The site on the Flavobacterium Por secretion system C-terminal sorting domain-containing protein poses a problem of mixed chemistry. Its strands and a neighbouring helical stretch place hydrophobic side chains beside acidic and basic ones, so a binder must cover nonpolar surface while leaving the charges paired or solvated. The reported effects on binding may be plausible, but they and the structures are computed, not measured.

Target sequence: MMTSGTWSPFGDACEITAPGAGAKGLPTASDATASSSFKAAAYPNPFTAAFNIELTSSSQERVQFKVYDMLGKLIEEREVDVNDLVMEKVGAQYPAGVYNVIVSQDGIVKTLRVIKR

Starting nanobody: EVQLVESGGGVVQPGGSLRLSCAASGFALRDYSMYWYRQAAGIERELIASINYNGSTSYVDSVKGRFTISRDNSENTMYLQMNSLRAEDTGLYYCAKGVFGFFSSSVYRGRGSRVWGQGTLVTVSS

Computed backbone of the complex, before any changes:
Amino acid sequence: MMTSGTWSPFGDACEITAPGAGAKGLPTASDATASSSFKAAAYPNPFTAAFNIELTSSSQERVQFKVYDMLGKLIEEREVDVNDLVMEKVGAQYPAGVYNVIVSQDGIVKTLRVIKR
Amino acid sequence: EVQLVESGGGVVQPGGSLRLSCAASGFALRDYSMYWYRQAAGIERELIASINYNGSTSYVDSVKGRFTISRDNSENTMYLQMNSLRAEDTGLYYCAKGVFGFFSSSVYRGRGSRVWGQGTLVTVSS
Repeated sequence: MMTSGTWSPFGDACEITAPGAGAKGLPTASDATASSSFKAAAYPNPFTAAFNIELTSSSQERVQFKVYDMLGKLIEEREVDVNDLVMEKVGAQYPAGVYNVIVSQDGIVKTLRVIKR
Repeated sequence: EVQLVESGGGVVQPGGSLRLSCAASGFALRDYSMYWYRQAAGIERELIASINYNGSTSYVDSVKGRFTISRDNSENTMYLQMNSLRAEDTGLYYCAKGVFGFFSSSVYRGRGSRVWGQGTLVTVSS
């Protein structure tokens, strides 16, 4: 793919031919979202006793999480410092079932599905 | 390819100290949150200490002030210094790699798959 004239009239622009140009233009990158650095997971999942929430976030704001059962009933919610979130044990007294955990910080939200056995 | 190897466990008296090591290969340890878990007989593994990619640490109350997590990025190794050991600290100790790296562009949707070592046994007995 030798497209000239994009960048440098001095000799290369044609290069949209970068190796894998067709594949290279693939949007690896949902990049704008990658820059947010807000990622959460519950572990273990499924769980039998309790789970912890692992969070990677660039924000130092406090984190809130809410746990709902599959009927939409709010089971519990907590607000904690971001650095202490991982140490919160969740679900020890829950009956077996499926739960949705909504983790929020600074206006950003992630939903996790966890299963108690 | 990604591997974690724990070492440093042993038998100690109450009040004693041990230093556990977790040698990592296949990834750069500094790029991930890393964890220590322990497992007493008949109990699920319990998270006890964490160190984030930015160096922040956190501990459960039962070990706070006695255990210190640290890492040496040049040796790609994490440590757990355990002081003032008690009988209830007896168990298998595991290090674990977090699912998410700091440079998120390379993170895939993890489903809780956890990379573990084989564990190292700590026995605190009088």

Numbering is sequential along each chain. Initially, binder Y35, F100, R114 and W116 face the target's strands, while S56 and S58 in CDR2 meet the helical stretch. Each mutant is built on and compared with the baseline, the best design so far. All replacements are in the binder.

## Mutant 1

S56G/R109V leaves predicted binding essentially unchanged. Glycine gives up most of the serine's packing against target N83, and CDR3 position 109 has no lasting contact in either form. New packing of binder S58 and V99 against target D84 and E54, respectively, may compensate. The starting design remains the baseline.

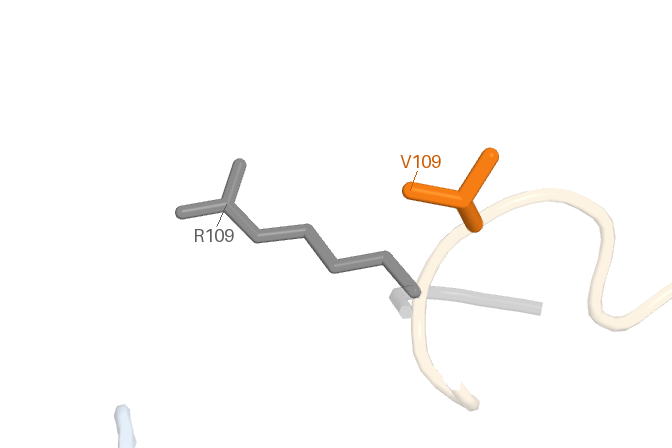
R109V, with the old binder overlaid on the new pose, the old side chain gray and the new orange; target residues, otherwise blue, are too distant to draw. Dashes in these pictures mark polar contacts in a single prediction; the text counts only contacts that most of the models share.

## Mutant 2

Y35N is predicted to diminish binding. The CDR1 tyrosine lies against target E54 and V86, whereas asparagine keeps no steady contact, probably because it is too short. The pose shifts, and binder S58 loses its hydrogen bond to target D84.

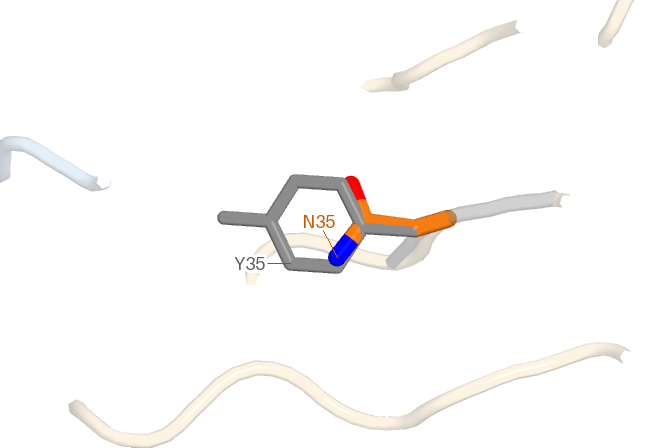
Y35N, with the old binder overlaid on the new pose and no target residue in range.

## Mutant 3

Computed binding goes down with Y53K/S56Q/F100N. Binder Y53 rests on target T56 and hydrogen-bonds to the S57 backbone, while lysine only grazes T56. In CDR3, F100 covers target K39, A40 and A41, but asparagine scarcely reaches K39. Losing two rings plausibly outweighs a new hydrogen bond from binder Q56 to target Q60.

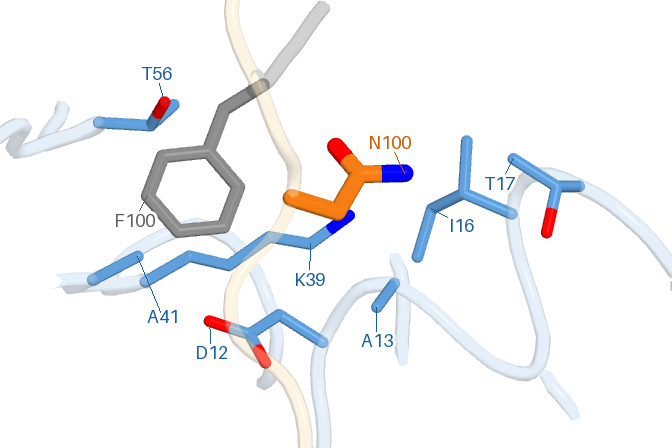
F100N, with target residues including K39, A41 and T56.

## Mutant 4

V107E/G110A is predicted to boost binding and becomes the baseline. Neither CDR3 position holds a steady target contact before or after. The pose shifts, but the contacts do not explain the gain or assign it to either replacement.

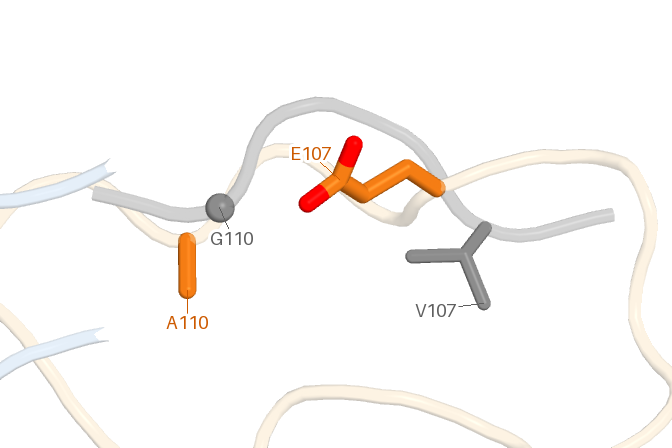
V107E/G110A, with the old binder overlaid on the new pose and no target residue in range.

## Mutant 5

With Y35F/V99Y/F100Y, predicted binding is sharply reduced. Binder F35 retains the packing on target E54 and V86. However, Y99 loses valine's packing and backbone hydrogen bond with target E54, Y100 keeps only target K39, and binder G101 loses its backbone bond to K39. Bulkier side chains may keep this CDR3 segment from lying close to the strands.

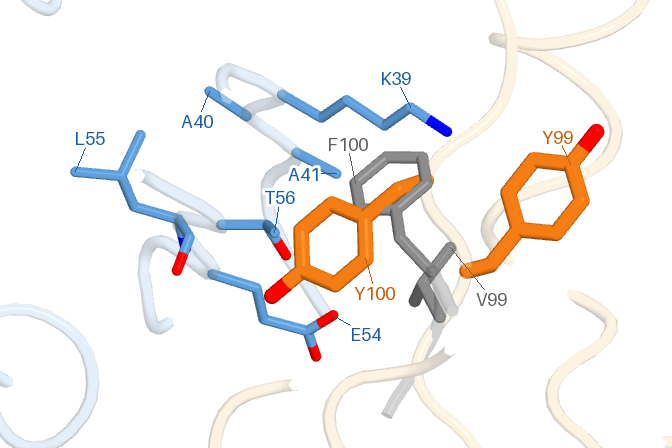
V99Y/F100Y beside target K39, A40, A41 and E54.

## Mutant 6

Computed binding goes down steeply with S56G/S58L. In the baseline, binder S56 touches target N83, and binder S58 hydrogen-bonds to target D84 and rests against M87. The mutant cannot be placed reliably. Because S56G is tolerated in mutant 1, the larger, nonpolar leucine is the likelier cause, though it is not tested alone.

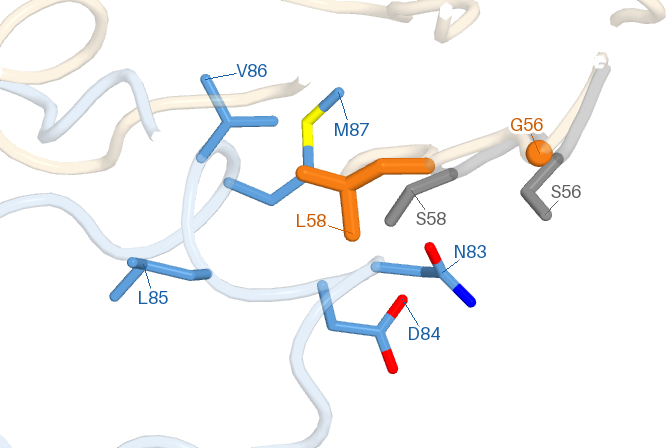
S56G/S58L overlaid on the earlier pose, near target N83, D84 and M87.

## Mutant 7

S56I/S105N makes no appreciable difference to predicted binding, so the baseline stays. Isoleucine takes over serine's packing against target N83, and CDR3 position 105 remains without steady contact. Binder Y53 loses its hydrogen bond to the target S57 backbone at no evident net cost.

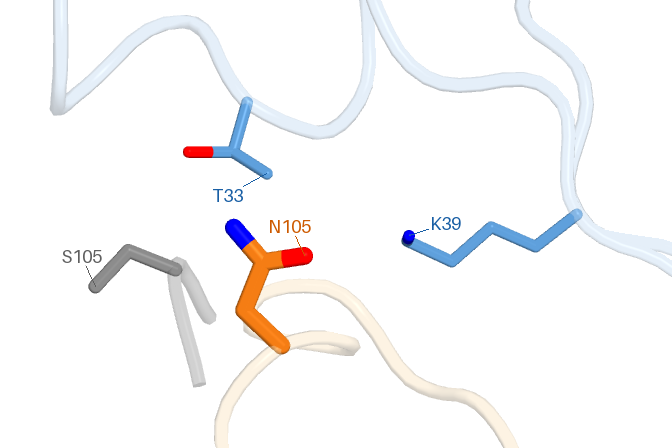
S105N with target T33 and K39.

## Mutant 8

Predicted binding is reduced by Y53F/F100W/R114K. Binder K114 preserves arginine's salt bridge to target E54 and packing on Y43, but F53 lacks the bond to target S57. Binder W100 gains a hydrogen bond to the target A40 backbone and loses A41. Binder S56, S58 and G101 also shed contacts, suggesting that these conservative replacements together disturb the wider fit.

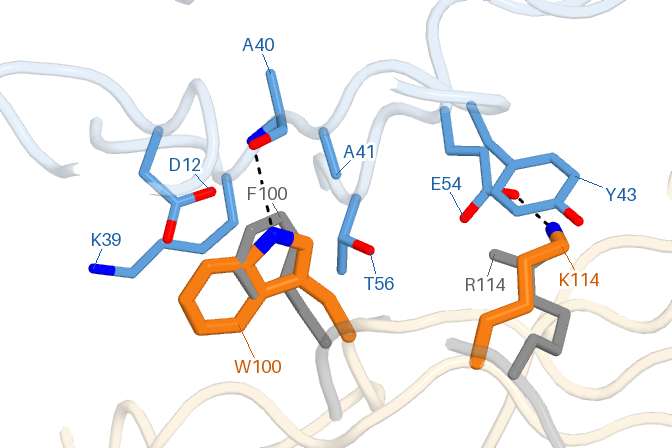
F100W/R114K, with target residues including K39, A40, Y43 and E54.

## Mutant 9

Computed binding stays about level with S105N alone, and it is not adopted. Where serine has no steady contact, asparagine just brushes target K39, apparently too lightly to matter.

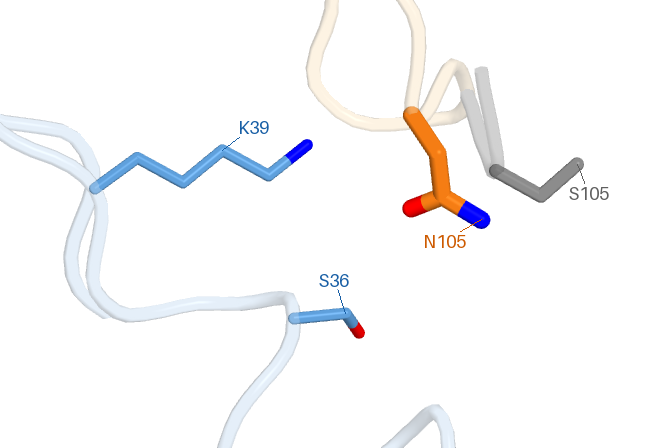
S105N with target S36 and K39.

## Mutant 10

S58D/F100Y/F102L is predicted to diminish binding greatly. No dependable pose emerges, so any explanation rests on the old contacts. Aspartate would put a negative charge beside target D84, while the other replacements alter rings that cover target K39 to A41 and T56. Both repulsion and poorer packing may contribute.

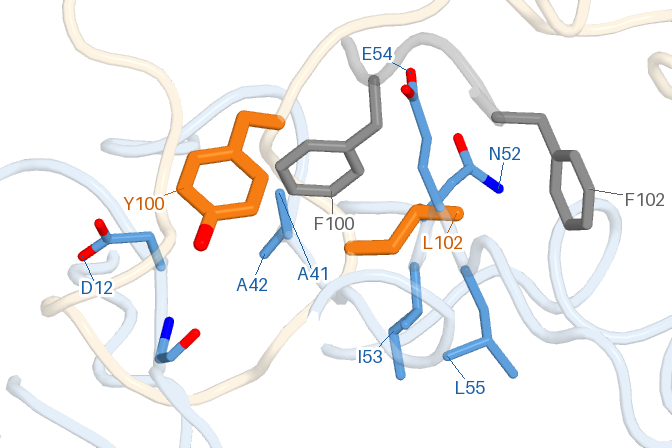
F100Y/F102L overlaid on the earlier pose, with target residues including A41, N52 and E54.

## Mutant 11

Computed binding goes up with S56I/S105N/A110G, which becomes the baseline. Binder I56 keeps the contact with target N83, and N105 now grazes target K39. In the shifted pose, binder Y35 gains a hydrogen bond to target E54 and F100 extends onto target T56, while binder Y53 and G101 lose their bonds to target S57 and K39.

Only the return to G110 separates this design from mutant 7. That residue has no steady target contact, so glycine may help in this background by letting CDR3 settle differently.

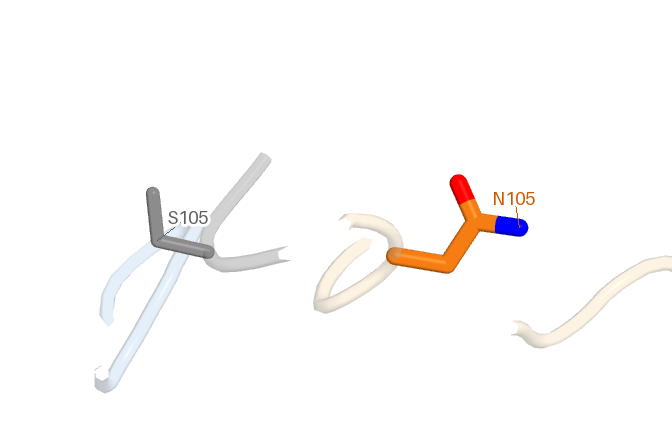
S105N, with the old binder overlaid on the new pose and no target residue in range.

## Mutant 12

Predicted binding is about the same after Y53T/S106H, and the baseline stands. Binder Y53 and S106 by now only skim target T56 and K39, respectively, and neither new residue holds a contact. Such marginal contacts appear dispensable.

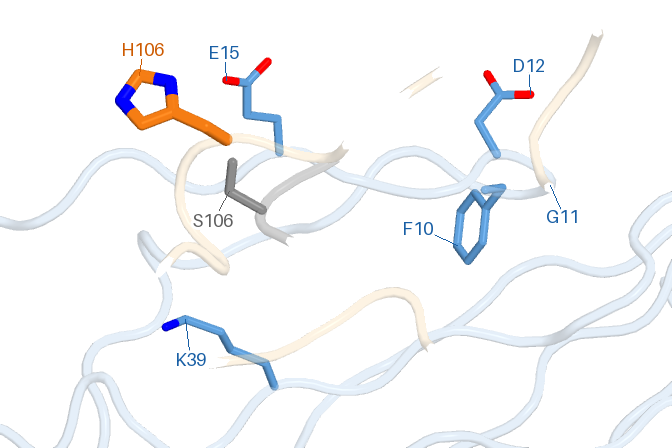
S106H, with target residues including D12, E15 and K39.

## Mutant 13

Y35R/V99H/F100R sends computed binding far down. All three original residues pack against target E54, with F100 also spanning K39 to A41 and T56. The mutant's placement is too uncertain to assign contacts. Although arginine could pair with target E54, lost ring packing and added positive charge near target K39 probably outweigh any such benefit.

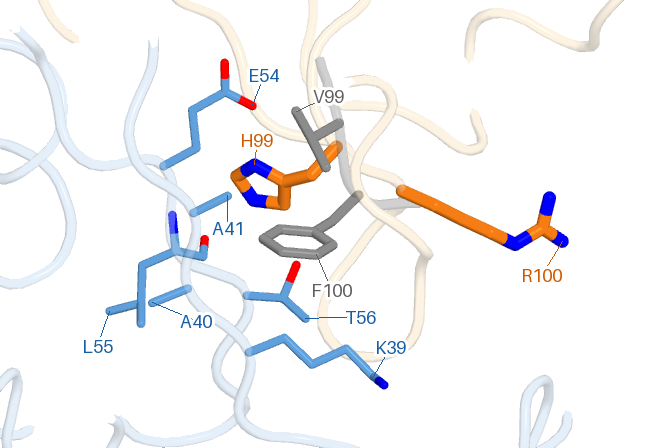
V99H/F100R overlaid on the earlier pose, near target K39, A41, E54 and T56.

## Mutant 14

S58T is predicted to diminish binding. Threonine keeps serine's hydrogen bond to the target N83 backbone and its packing on M87, but loses the bond to D84. Binder Y35 also loses its bond to target E54. The extra methyl group may fit poorly against the helical stretch, so the lost bonds could be symptoms rather than causes.

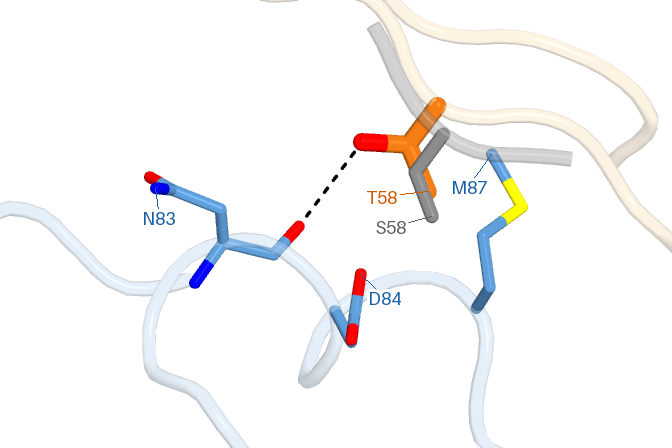
S58T with target N83, D84 and M87.

## Mutant 15

With I56R/F100W/F103L, predicted binding is reduced. Binder R56 keeps target N83 and adds a hydrogen bond to Q60, while position 103 has no steady contact either way. Binder W100 forms hydrogen bonds with target A40 and T56 but gives up phenylalanine's packing on A41, E54 and T56. The new polar contacts seem not to repay the narrower coverage.

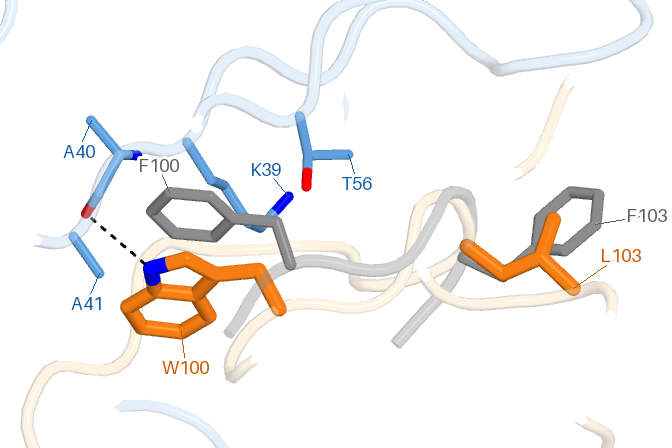
F100W/F103L, with the old binder overlaid on the new pose, beside target K39, A40, A41 and T56.

## Mutant 16

Predicted binding is improved by S104V, which is kept. Neither residue contacts the target steadily, but neighbouring binder F103 now packs against target T56 and S57, and binder Y37 against target Y43. The branched valine may favor a CDR3 shape that presents F103. The gain comes although binder Y35 loses its bond to target E54 and packing on V86, and binder S58 its bond to target D84.

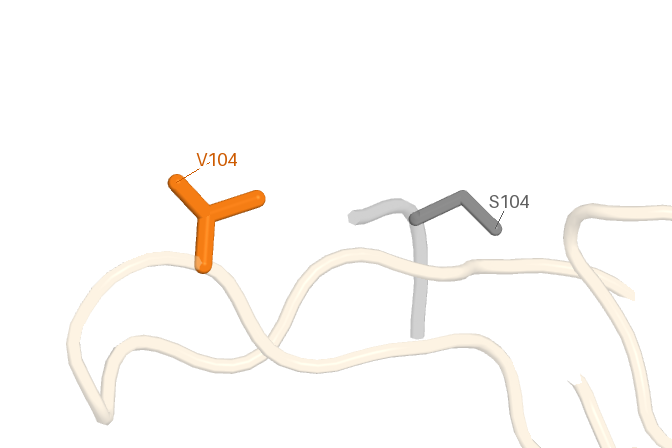
S104V, with the old binder overlaid on the new pose and no target residue in range.

## The resulting design

Mutant 16 is the best overall. It carries S56I/S104V/S105N/V107E, its interface is confidently modelled, and its predicted binding is greatly improved over the start.

Final sequence: EVQLVESGGGVVQPGGSLRLSCAASGFALRDYSMYWYRQAAGIERELIASINYNGITSYVDSVKGRFTISRDNSENTMYLQMNSLRAEDTGLYYCAKGVFGFFVNSEYRGRGSRVWGQGTLVTVSS

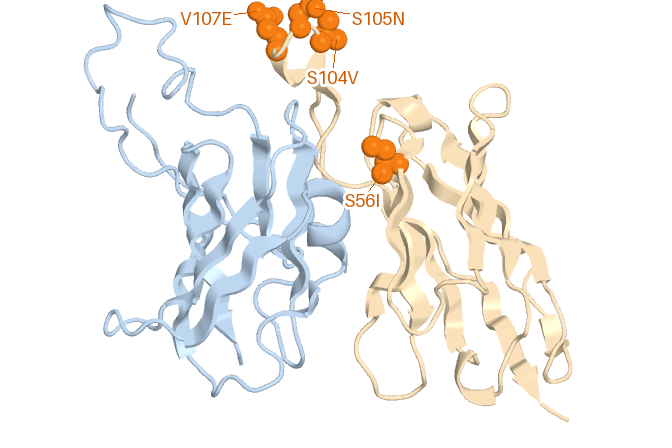
The final complex, with the target pale blue, the binder pale orange and side chains that differ from the start as orange spheres.

## What the target asks of a binder

The predictions favor aromatic coverage of the strands and adjoining loop: binder F100 across target K39 to A41, E54 and T56, binder Y35 on target E54, binder F103 and Y108 around target T56, and binder Y37 and W116 on target Y43. At the helical stretch they favor a small, polar serine at binder position 58, while position 56 accepts isoleucine. Binder L47 packs on target V86 and M87, and binder E46 and R114 form salt bridges with target K89 and with D12 and E54, respectively, though none of these three is tested alone.

The predictions disfavor shortening binder Y35 to asparagine or enlarging S58. Every mutant that replaces F100, even with another aromatic, also fares worse, although always alongside other replacements. They favor keeping this core and varying CDR3 positions with little direct contact, which may adjust how the loop meets the target.